# Antibody substitutions against PTS sugar transporter subunit IIB

The target was PTS sugar transporter subunit IIB from Actinomycetes.

Target sequence: MKILTVCGMGIGTSILLKMNTEKALKALGASADVEASDIGSARGAARTVDIVLISHDLAEQLGDVPAKVIEIQNFLSVDEISQKLAPEV

Starting antibody Fv, numbered sequentially along each chain: VH: EVQLVQSGAEVKKPGESLKISCKGSGYDSDYVLIGWVRQMPGKGLEWMGIIHPARSIIRYSPSFQGQVTISADKSITTAYLQWSSLKASDTAMYYCARLIIGQKSMELYWGQGTLVTVSS VL: DIVMTQTPLSSPVTLGQPASISCRSSQSLLSSEGSNGLSWLQQRPGQPPRLLIYKASNRFSGVPDRFSGSGAGTDFTLKISRVEAEDVGVYYCMQMYTESATFGGGTKVEIK

Predicted starting complex, target first:
């Protein structure tokens, strides 16, 4: 399973979202390859992943992609990410 | 006050390699990021890239991708900026910056700068 | 890339008088949560930059209250209510809305 994390709400925020997604997967007992991307690269990168975790603010800019799109309101909340990932893992 | 201490000024020739350093604190924290900024003589500021030292995750500005290497050693709380082959156009002041991003807040602190001079 | 345009290039000011610096971005920096990814930096002569204002209007710790930021979307302003001698330097806006930050060209504030 491959997860793409996309957050362009500032410098380094996609990295922070990737890190919190990895923490959420550990808490769920699940395993996935997690890759961070900026919004400019995200549409292309999304073709090769199963899930896109994206900040709510950027979801419209992503457009239509073949992957499952999950919107995250608070990229610093491991609890929110865990709750939204649990059905998919 | 948070302090970032950069390595001293460098005088180099074209084609030489160079690795400059930025020593700080909290590089094992998941929420600390270290950025690098170039300031060419008499010019403005340019963002080069950023590293998450705890996980060694790196993002380059498009203009600097493939031009420099950013790295860190969290065990000695040090980030690095490195050239394999310097050019005269690399002559500039280089700053490191420590960034912490919250949902509603931000911290940004700067190192004192490292002057790099590349001339024949 | 988000282009940041600063005006004026130079702002000579009489001591004790106000200064105003503009920054315009090529696209909106406004998030859906109502914050703008715009920072203001000060660089005194011979010194590294320092953060003054983050998220358009929030003064960073230790920054005097004579500095204020305003604006939203694409248009932002830094104001110094009463310029002091220590305020001489170059001021930069910096967009922090994307992973690849960009800076304005700078505004030199000097005493006339």
């Amino acid at each position: 399973m491959k997860i793409l994390t996309v957050c362009g709400m500032g410098i380094g925020t996609s990295i922070l979202l990737k890190m919190n997604t990895e923490k959420a997967l550990k808490a769920l007992g699940a395993s996935a390859d997690v890759e961070a991307s900026d919004i400019g690269s995200a549409r292309g990168a999304a073709r090769t992943v199963d899930i896109v975790l994206i900040s709510h603010d950027l979801a419209e800019q992503l457009g239509d992609v073949p992957a499952k799109v999950i919107e995250i309101q608070n990229f610093l909340s491991v609890d929110e990410i865990s709750q939204k990932l649990a059905p998919e893992v | 006050e948070v302090q970032l201490v950069q390595s001293g000024a460098e005088v180099k020739k074209p084609g030489e390699s160079l690795k400059i350093s930025c020593k700080g604190s909290g590089y094992d924290s998941d929420y600390v990021l270290i950025g690098w900024v170039r300031q060419m003589p008499g010019k403005g500021l340019e963002w080069m890239g950023i590293i998450h030292p705890a996980r060694s995750i790196i993002r380059y500005s498009p203009s600097f991708q493939g031009q420099v290497t950013i790295s860190a050693d969290k065990s000695i709380t040090t980030a690095y900026l490195q050239w394999s082959s310097l050019k005269a156009s690399d002559t500039a002041m280089y700053y490191c910056a420590r960034l912490i991003i919250g949902q509603k807040s931000m911290e940004l602190y700067w190192g004192q700068g490292t002057l790099v001079t590349v001339s024949s | 890339d988000i282009v940041m345009t600063q005006t004026p290039l130079s702002s000579p000011v009489t001591l004790g008088q106000p200064a105003s610096i503009s920054c315009r971005s090529s696209q909106s920096l406004l998030s859906s949560e109502g914050s703008n990814g715009l920072s203001w930096l000060q660089q005194r002569p011979g010194q590294p930059p320092r953060l003054l204002i983050y998220k358009a209007s929030n003064r960073f710790s230790g920054v005097p209250d004579r500095f204020s930021g305003s604006g939203a979307g694409t248009d932002f302003t830094l104001k110094i209510s009463r310029v002091e001698a220590e305020d001489v330097g170059v001021y930069y806006c910096m967009q922090m809305y994307t992973e690849s930050a960009t800076f304005g060209g700078g505004t030199k504030v000097e005493i006339k």

All structures and effects described here were computed, and none was measured in an experiment.

## Around the target's glycine-rich loop and adjoining helix

Design 1 combined VH Leu33→Trp with VL Glu33→Asp and was predicted to weaken binding relative to the starting antibody, which remained the reference, meaning the best design so far. VH Leu33 in CDR-H1 had rested against target Gly12 and Ile15, whereas VL Glu33 in CDR-L1 only grazed the target. The variant could not be placed reliably. A bulky indole may have crowded the site, although neither substitution was tested alone.

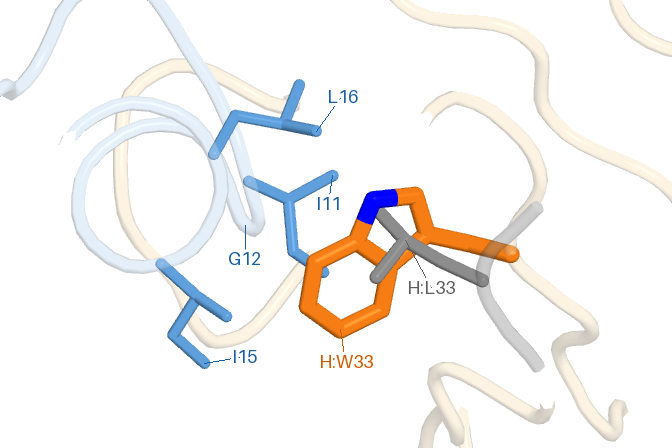
VH Leu33→Trp beside target Ile11, Gly12, Ile15 and Leu16, with the old side chain in gray, the new one in orange and target residues in blue. Each close-up shows one of several predicted models, with close polar atoms joined by dashes; the text follows the consensus of the predictions, so the two can differ.

Design 2 carried VH Gln103→Leu with VL Glu33→Asp, Thr98→Gly and Glu99→Arg, and it scored below the reference. VL Glu99 in CDR-L3 had hydrogen-bonded to the backbone of target Gly12, Thr13 and Ser14, and to the hydroxyls of the latter two. Exposed backbone amides at the start of a helix suit a carboxylate, so the charge reversal was a plausible cause, but no dependable model of the complex emerged.

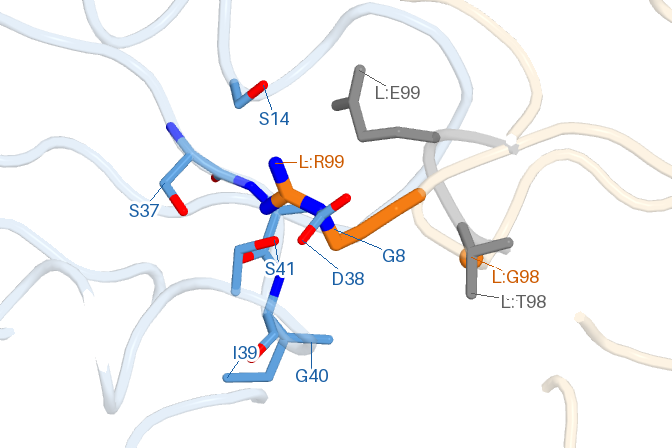
VL Glu99→Arg and Thr98→Gly, overlaid on the reference pose near target Gly8, Ser14 and Asp38.

Design 3, VH Arg55→Gln in CDR-H2, left predicted binding about the same and was not retained. The arginine had lain against target Met19 and formed a salt bridge with target Glu22, while glutamine only brushed both. That bridge apparently contributed little, as is common for ion pairs exposed to water.

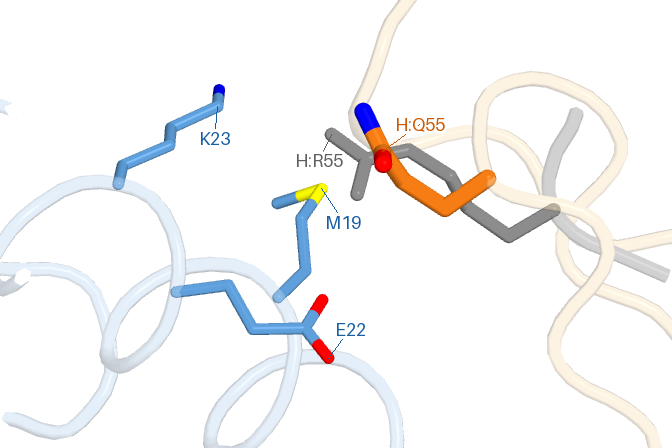
VH Arg55→Gln near target Met19, Glu22 and Lys23.

In design 4, VH Leu33→Val with VL Glu99→His was expected to reduce affinity, and the pair was dropped. The binding geometry was uncertain. Valine could have fallen short of target Gly12 and Ile15, and histidine lacked the negative charge that had faced the start of the helix, so either might have been responsible.

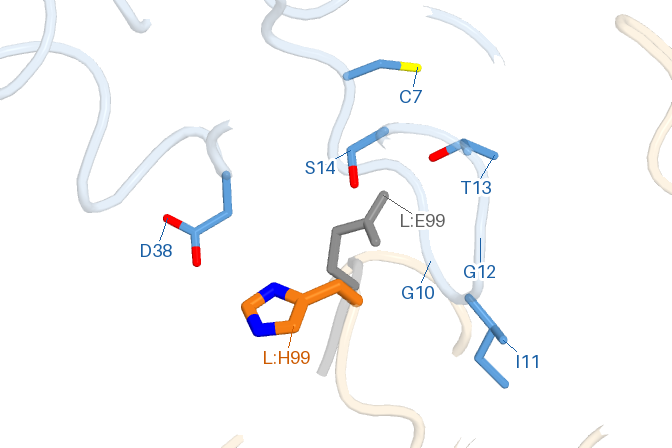
VL Glu99→His beside target Gly12, Thr13 and Ser14.

## CDR-H3 and CDR-L3

Design 5 introduced VH Gln103→Pro in CDR-H3 and scored level with the reference, which stayed in place. Glutamine had touched target Asn74, and proline met target Leu76 instead. Elsewhere, VL Thr98 gained a backbone hydrogen bond to target Ile11 while VH Leu33 lost contact with target Gly12, suggesting a roughly even exchange.

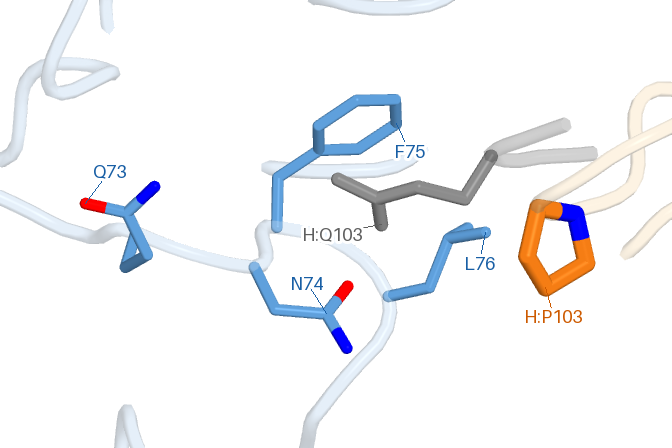
VH Gln103→Pro near target Asn74, Phe75 and Leu76.

Design 6 joined VH Gln103→Arg to VL Met96→Thr, Glu99→Ile and Ala101→Leu. It was computed to be strongly unfavorable and was discarded. VL Met96 and Ala101 had both contacted target Ile11, so a larger residue at VL 101 may have crowded it, while isoleucine at VL 99 could not supply the carboxylate's hydrogen bonds. With no trustworthy structure, these explanations remained tentative.

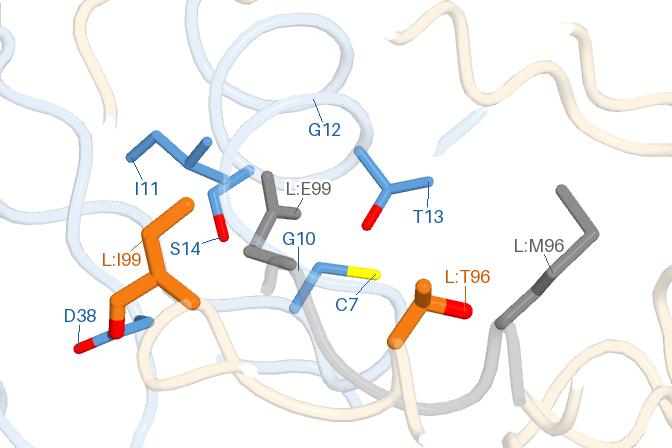
VL Glu99→Ile and Met96→Thr around target Ile11, Gly12, Thr13 and Ser14.

## CDR-H1 and CDR-L1

Design 7, VH Asp30→Glu plus VH Lys104→Asp, was computed to be neutral and was not carried forward. The longer acid at VH 30 preserved both the salt bridge to target Lys23 and the contact with target Met19. VH 104 had no persistent target contact in either form, which probably explained its tolerance of a reversed charge.

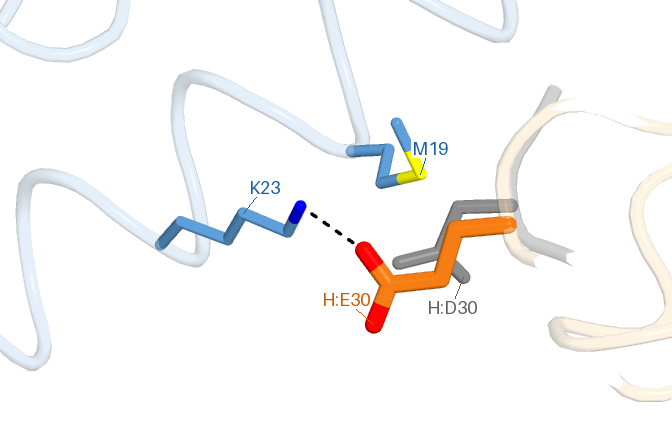
VH Asp30→Glu beside target Met19 and Lys23.

Design 8 combined VH Asp30→Glu with VL Ser32→Tyr, Glu33→Asp and Tyr97→Phe. Expected affinity hardly changed, so the reference stood. VL Ser32 had hydrogen-bonded to target Asp57, whereas tyrosine spread across target Met9, His56, Asp57 and Gln73 and bonded to the Gln73 backbone. Meanwhile, VL 97 lost its backbone bond to target Gly10, and packing around target Ile11 thinned. The losses may have offset the broader aromatic contact.

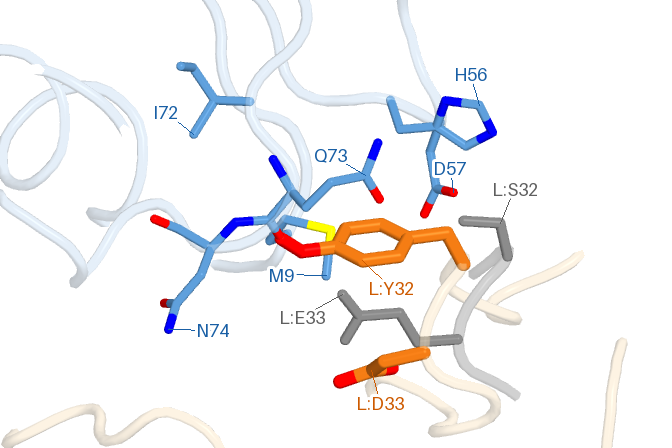
VL Ser32→Tyr and Glu33→Asp near target Met9, His56, Asp57 and Gln73.

## VH along the target helix

Design 9 made the single substitution VH Ile57→Asp in CDR-H2. It was predicted to strengthen binding and became the reference. Isoleucine had lain against target Ile15 and Lys18 without offering the lysine a countercharge. Aspartate kept both contacts and added a salt bridge to that lysine, the likeliest source of the gain. A backbone hydrogen bond also appeared between VL Thr98 and target Ile11.

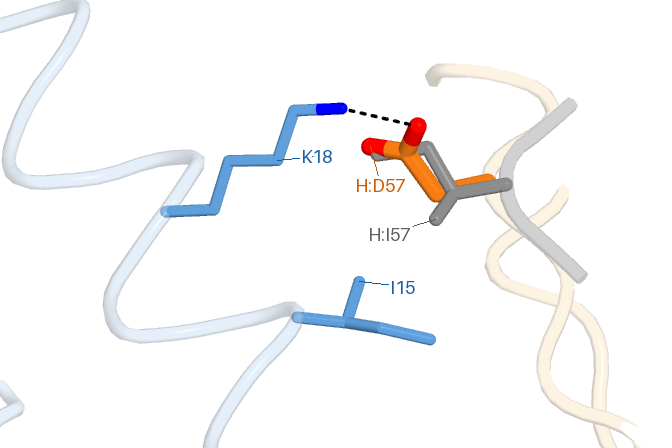
VH Ile57→Asp beside target Ile15 and Lys18.

Design 10 added VH Asp30→Glu and Ile58→Thr, scored on a par with the new reference and was set aside. Either acid at VH 30 paired with target Lys23, and either residue at VH 58 merely skimmed target Ile15. The substitutions thus seemed to leave the local chemistry much as it was.

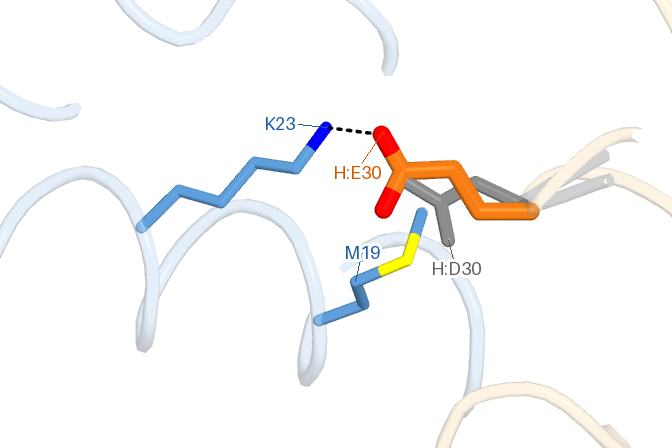
VH Asp30→Glu with target Met19 and Lys23.

Design 11, with VH Arg55→Met and Asp57→Ile, was expected to be a weaker binder and was rejected. The nonpolar replacements maintained packing along the helix but gave up the salt bridges to target Glu22 and Lys18. Judging from the single substitutions in designs 3 and 9, the Lys18 bridge was probably the costlier loss.

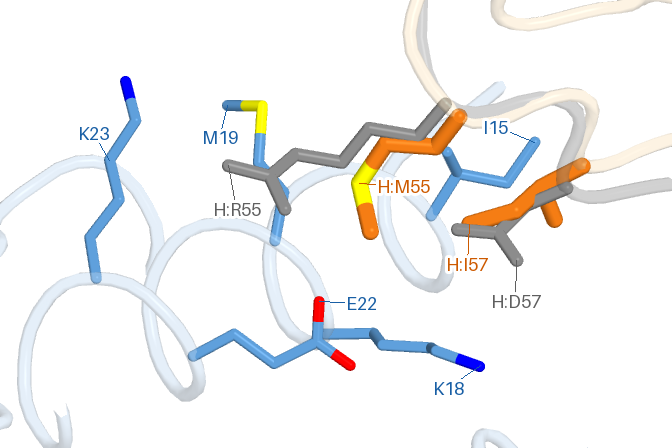
VH Arg55→Met and Asp57→Ile facing target Ile15, Lys18, Met19 and Glu22.

Design 12 changed only VH Leu33→Tyr and scored far below the reference, so leucine stayed. In the reference it fitted against target Gly12 and Leu16, while the tyrosine variant had no reliable docking arrangement. The result suggested too little room for an aromatic ring, consistent with the tryptophan in design 1.

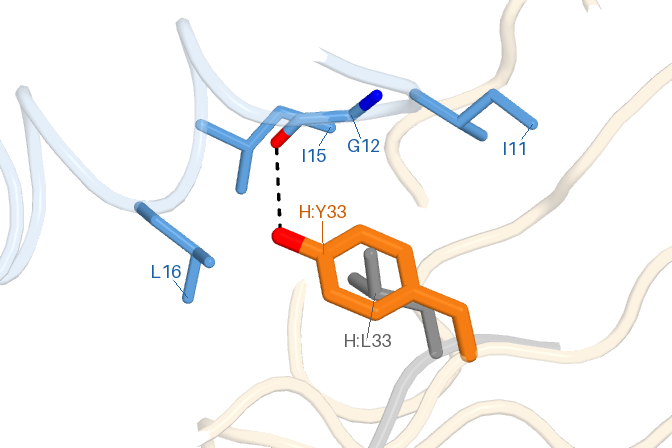
VH Leu33→Tyr among target Ile11, Gly12, Ile15 and Leu16.

## VL against the glycine-rich loop

In design 13, VL Ser31→Leu with VL Glu99→Asp was expected to enhance affinity, and both entered the reference. Leucine offered more nonpolar surface to target Met9, which serine had also contacted. The shorter acid retained the backbone hydrogen bond to target Gly12 but lost those to target Thr13 and Ser14, so the full network appeared dispensable. VH Tyr31 also gained a hydrogen bond to target Asn20. Neither substitution could be credited separately.

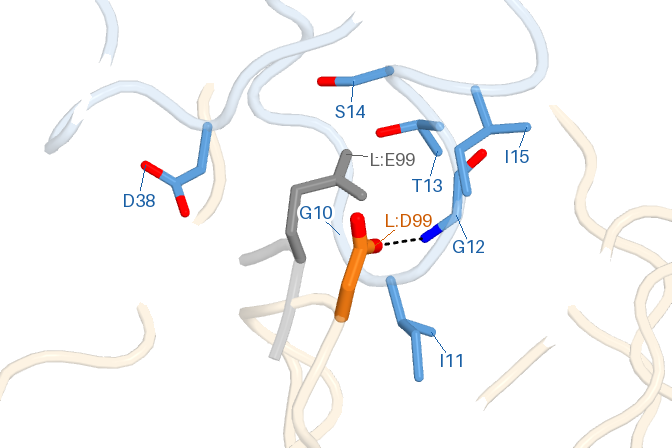
VL Glu99→Asp near target Gly12, Thr13 and Ser14.

Design 14 brought together VH Ala54→Pro and VL Glu33→Asp, Met96→Thr and Tyr97→Lys. The set was computed to be favorable and was carried forward. VL 33 still touched target Met9, VL 96 kept its packing and backbone bond with target Ile11, and VL 97 remained marginal. VH 54 lost a faint contact with target Met19, while VH Tyr31 and Ile101 newly reached target Leu16. Proline might have stiffened CDR-H2, but the contacts did not clearly explain the gain.

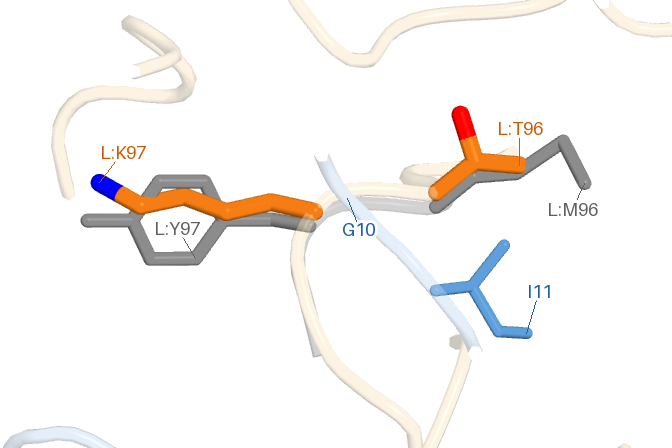
VL Met96→Thr and Tyr97→Lys beside target Gly10 and Ile11.

Design 15 comprised VH Arg59→Val and Gln103→Thr with VL Ser32→Asn and Asp33→Ile. It was predicted to weaken binding greatly and was not kept. In the reference, VL Ser32 hydrogen-bonded to target Asp57 and the backbone of target Gly8, whereas asparagine made only packing contacts. VL 33 also withdrew from target Met9, and VH 57 and 59 loosened their hold on target Ile15. These losses presumably outweighed a new contact between VH Thr103 and target Leu76.

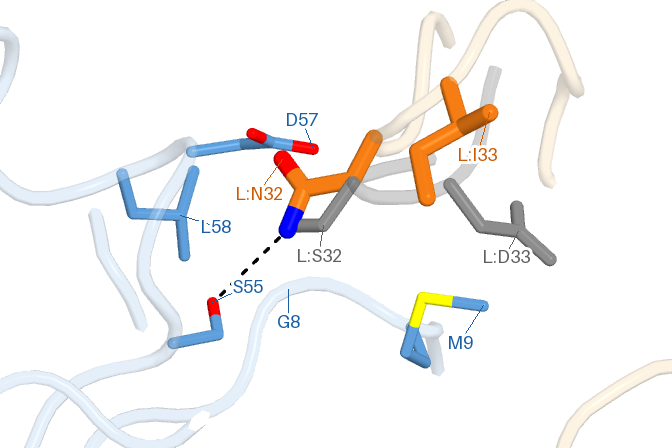
VL Ser32→Asn and Asp33→Ile near target Gly8, Met9 and Asp57.

## CDR-H2 and the VL loops

Design 16 paired VH Arg55→Ser with VL Ala101→Lys, was expected to reduce affinity sharply and was discarded. Serine lost the arginine's contacts with target Met19 and Glu22. Lysine pressed against target Ile11, the antibody shifted, and VH Trp47 and Ile50 no longer reached that residue. Since losing the arginine had been tolerated in design 3, a long, charged side chain entering this nonpolar cluster was the more likely cause.

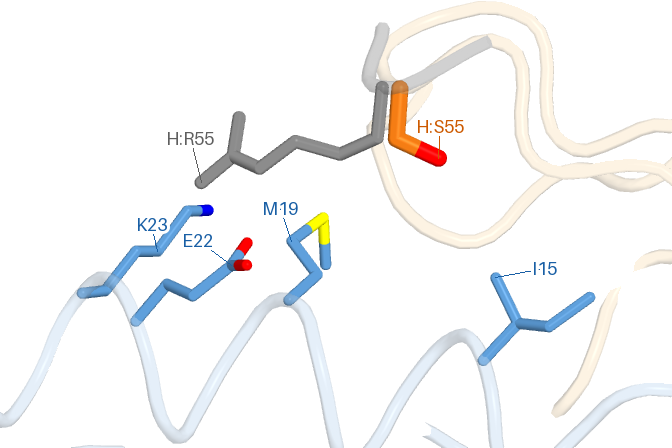
VH Arg55→Ser near target Ile15, Met19 and Glu22.

With VH His52→Met and VL Asp33→Val, design 17 was expected to be a much weaker binder, leaving the reference unchanged. Methionine touched target Ile15, Leu16 and Met19, just as histidine had, though perhaps with a poorer fit than the flat ring. Valine lost contact with target Met9, and neighboring VL Ser32 lost its packing against target Gly8. The two effects could not be separated.

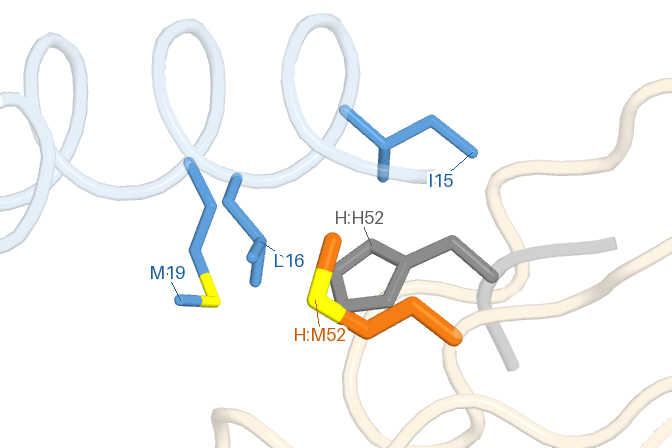
VH His52→Met against target Ile15, Leu16 and Met19.

## CDR-H1 and CDR-H3 near target Phe75

Design 18 introduced VH Val32→Tyr and Gln103→Leu. It scored above the reference, and both substitutions were kept. Glutamine had only skirted the target, whereas leucine settled against target Phe75, joined by VH Ile101. Tyrosine lightly touched target Leu16, where valine had made no lasting contact, and VH Asp30 lost its salt bridge to target Lys23. Nonpolar packing on the phenyl ring was a plausible explanation, although the tyrosine might also have contributed.

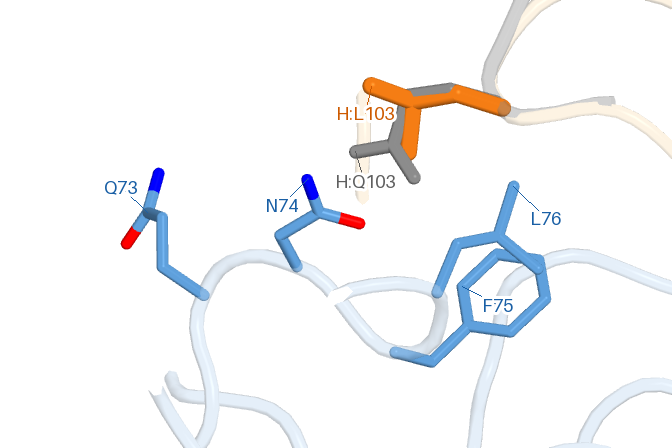
VH Gln103→Leu beside target Asn74, Phe75 and Leu76.

## The interface as a whole

Design 18 was the best overall and was predicted to bind far more strongly than the starting antibody. It carried VH Val32→Tyr, Ala54→Pro, Ile57→Asp and Gln103→Leu, together with VL Ser31→Leu, Glu33→Asp, Met96→Thr, Tyr97→Lys and Glu99→Asp.

Its sequence: VH: EVQLVQSGAEVKKPGESLKISCKGSGYDSDYYLIGWVRQMPGKGLEWMGIIHPPRSDIRYSPSFQGQVTISADKSITTAYLQWSSLKASDTAMYYCARLIIGLKSMELYWGQGTLVTVSS VL: DIVMTQTPLSSPVTLGQPASISCRSSQSLLLSDGSNGLSWLQQRPGQPPRLLIYKASNRFSGVPDRFSGSGAGTDFTLKISRVEAEDVGVYYCMQTKTDSATFGGGTKVEIK

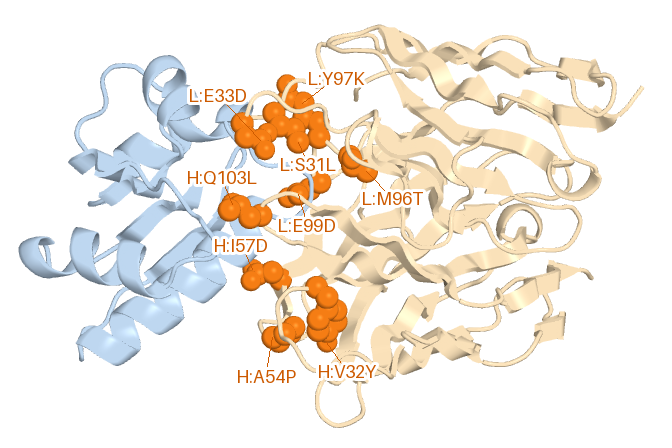
The final complex, with the target in pale blue, the antibody in pale orange and side chains that differ from the start as orange spheres.

The predictions favored a snug, uncharged enclosure for target Ile11, formed by VH Trp47, Ile50 and Leu99 with VL Thr96. Along the target helix, the best design retained VH Tyr31, Leu33, His52 and Arg59. An aspartate at VH 57, opposite target Lys18, had the clearest support because it was tested alone.

Evidence from combined substitutions favored an acid at VL 99 by target Gly12, a small hydrogen-bonding residue at VL 32 (although tyrosine was tolerated) and an acid at VL 33. It also favored leucines at VL 31 and VH 103, against target Met9 and Phe75 respectively. The salt bridges to target Glu22 and Lys23 appeared less important.

The predictions argued against an aromatic ring at VH 33. Less directly, they also disfavored long side chains at VL 101, nonpolar residues at VL 33, methionine at VH 52 and removal of the carboxylate at VL 99.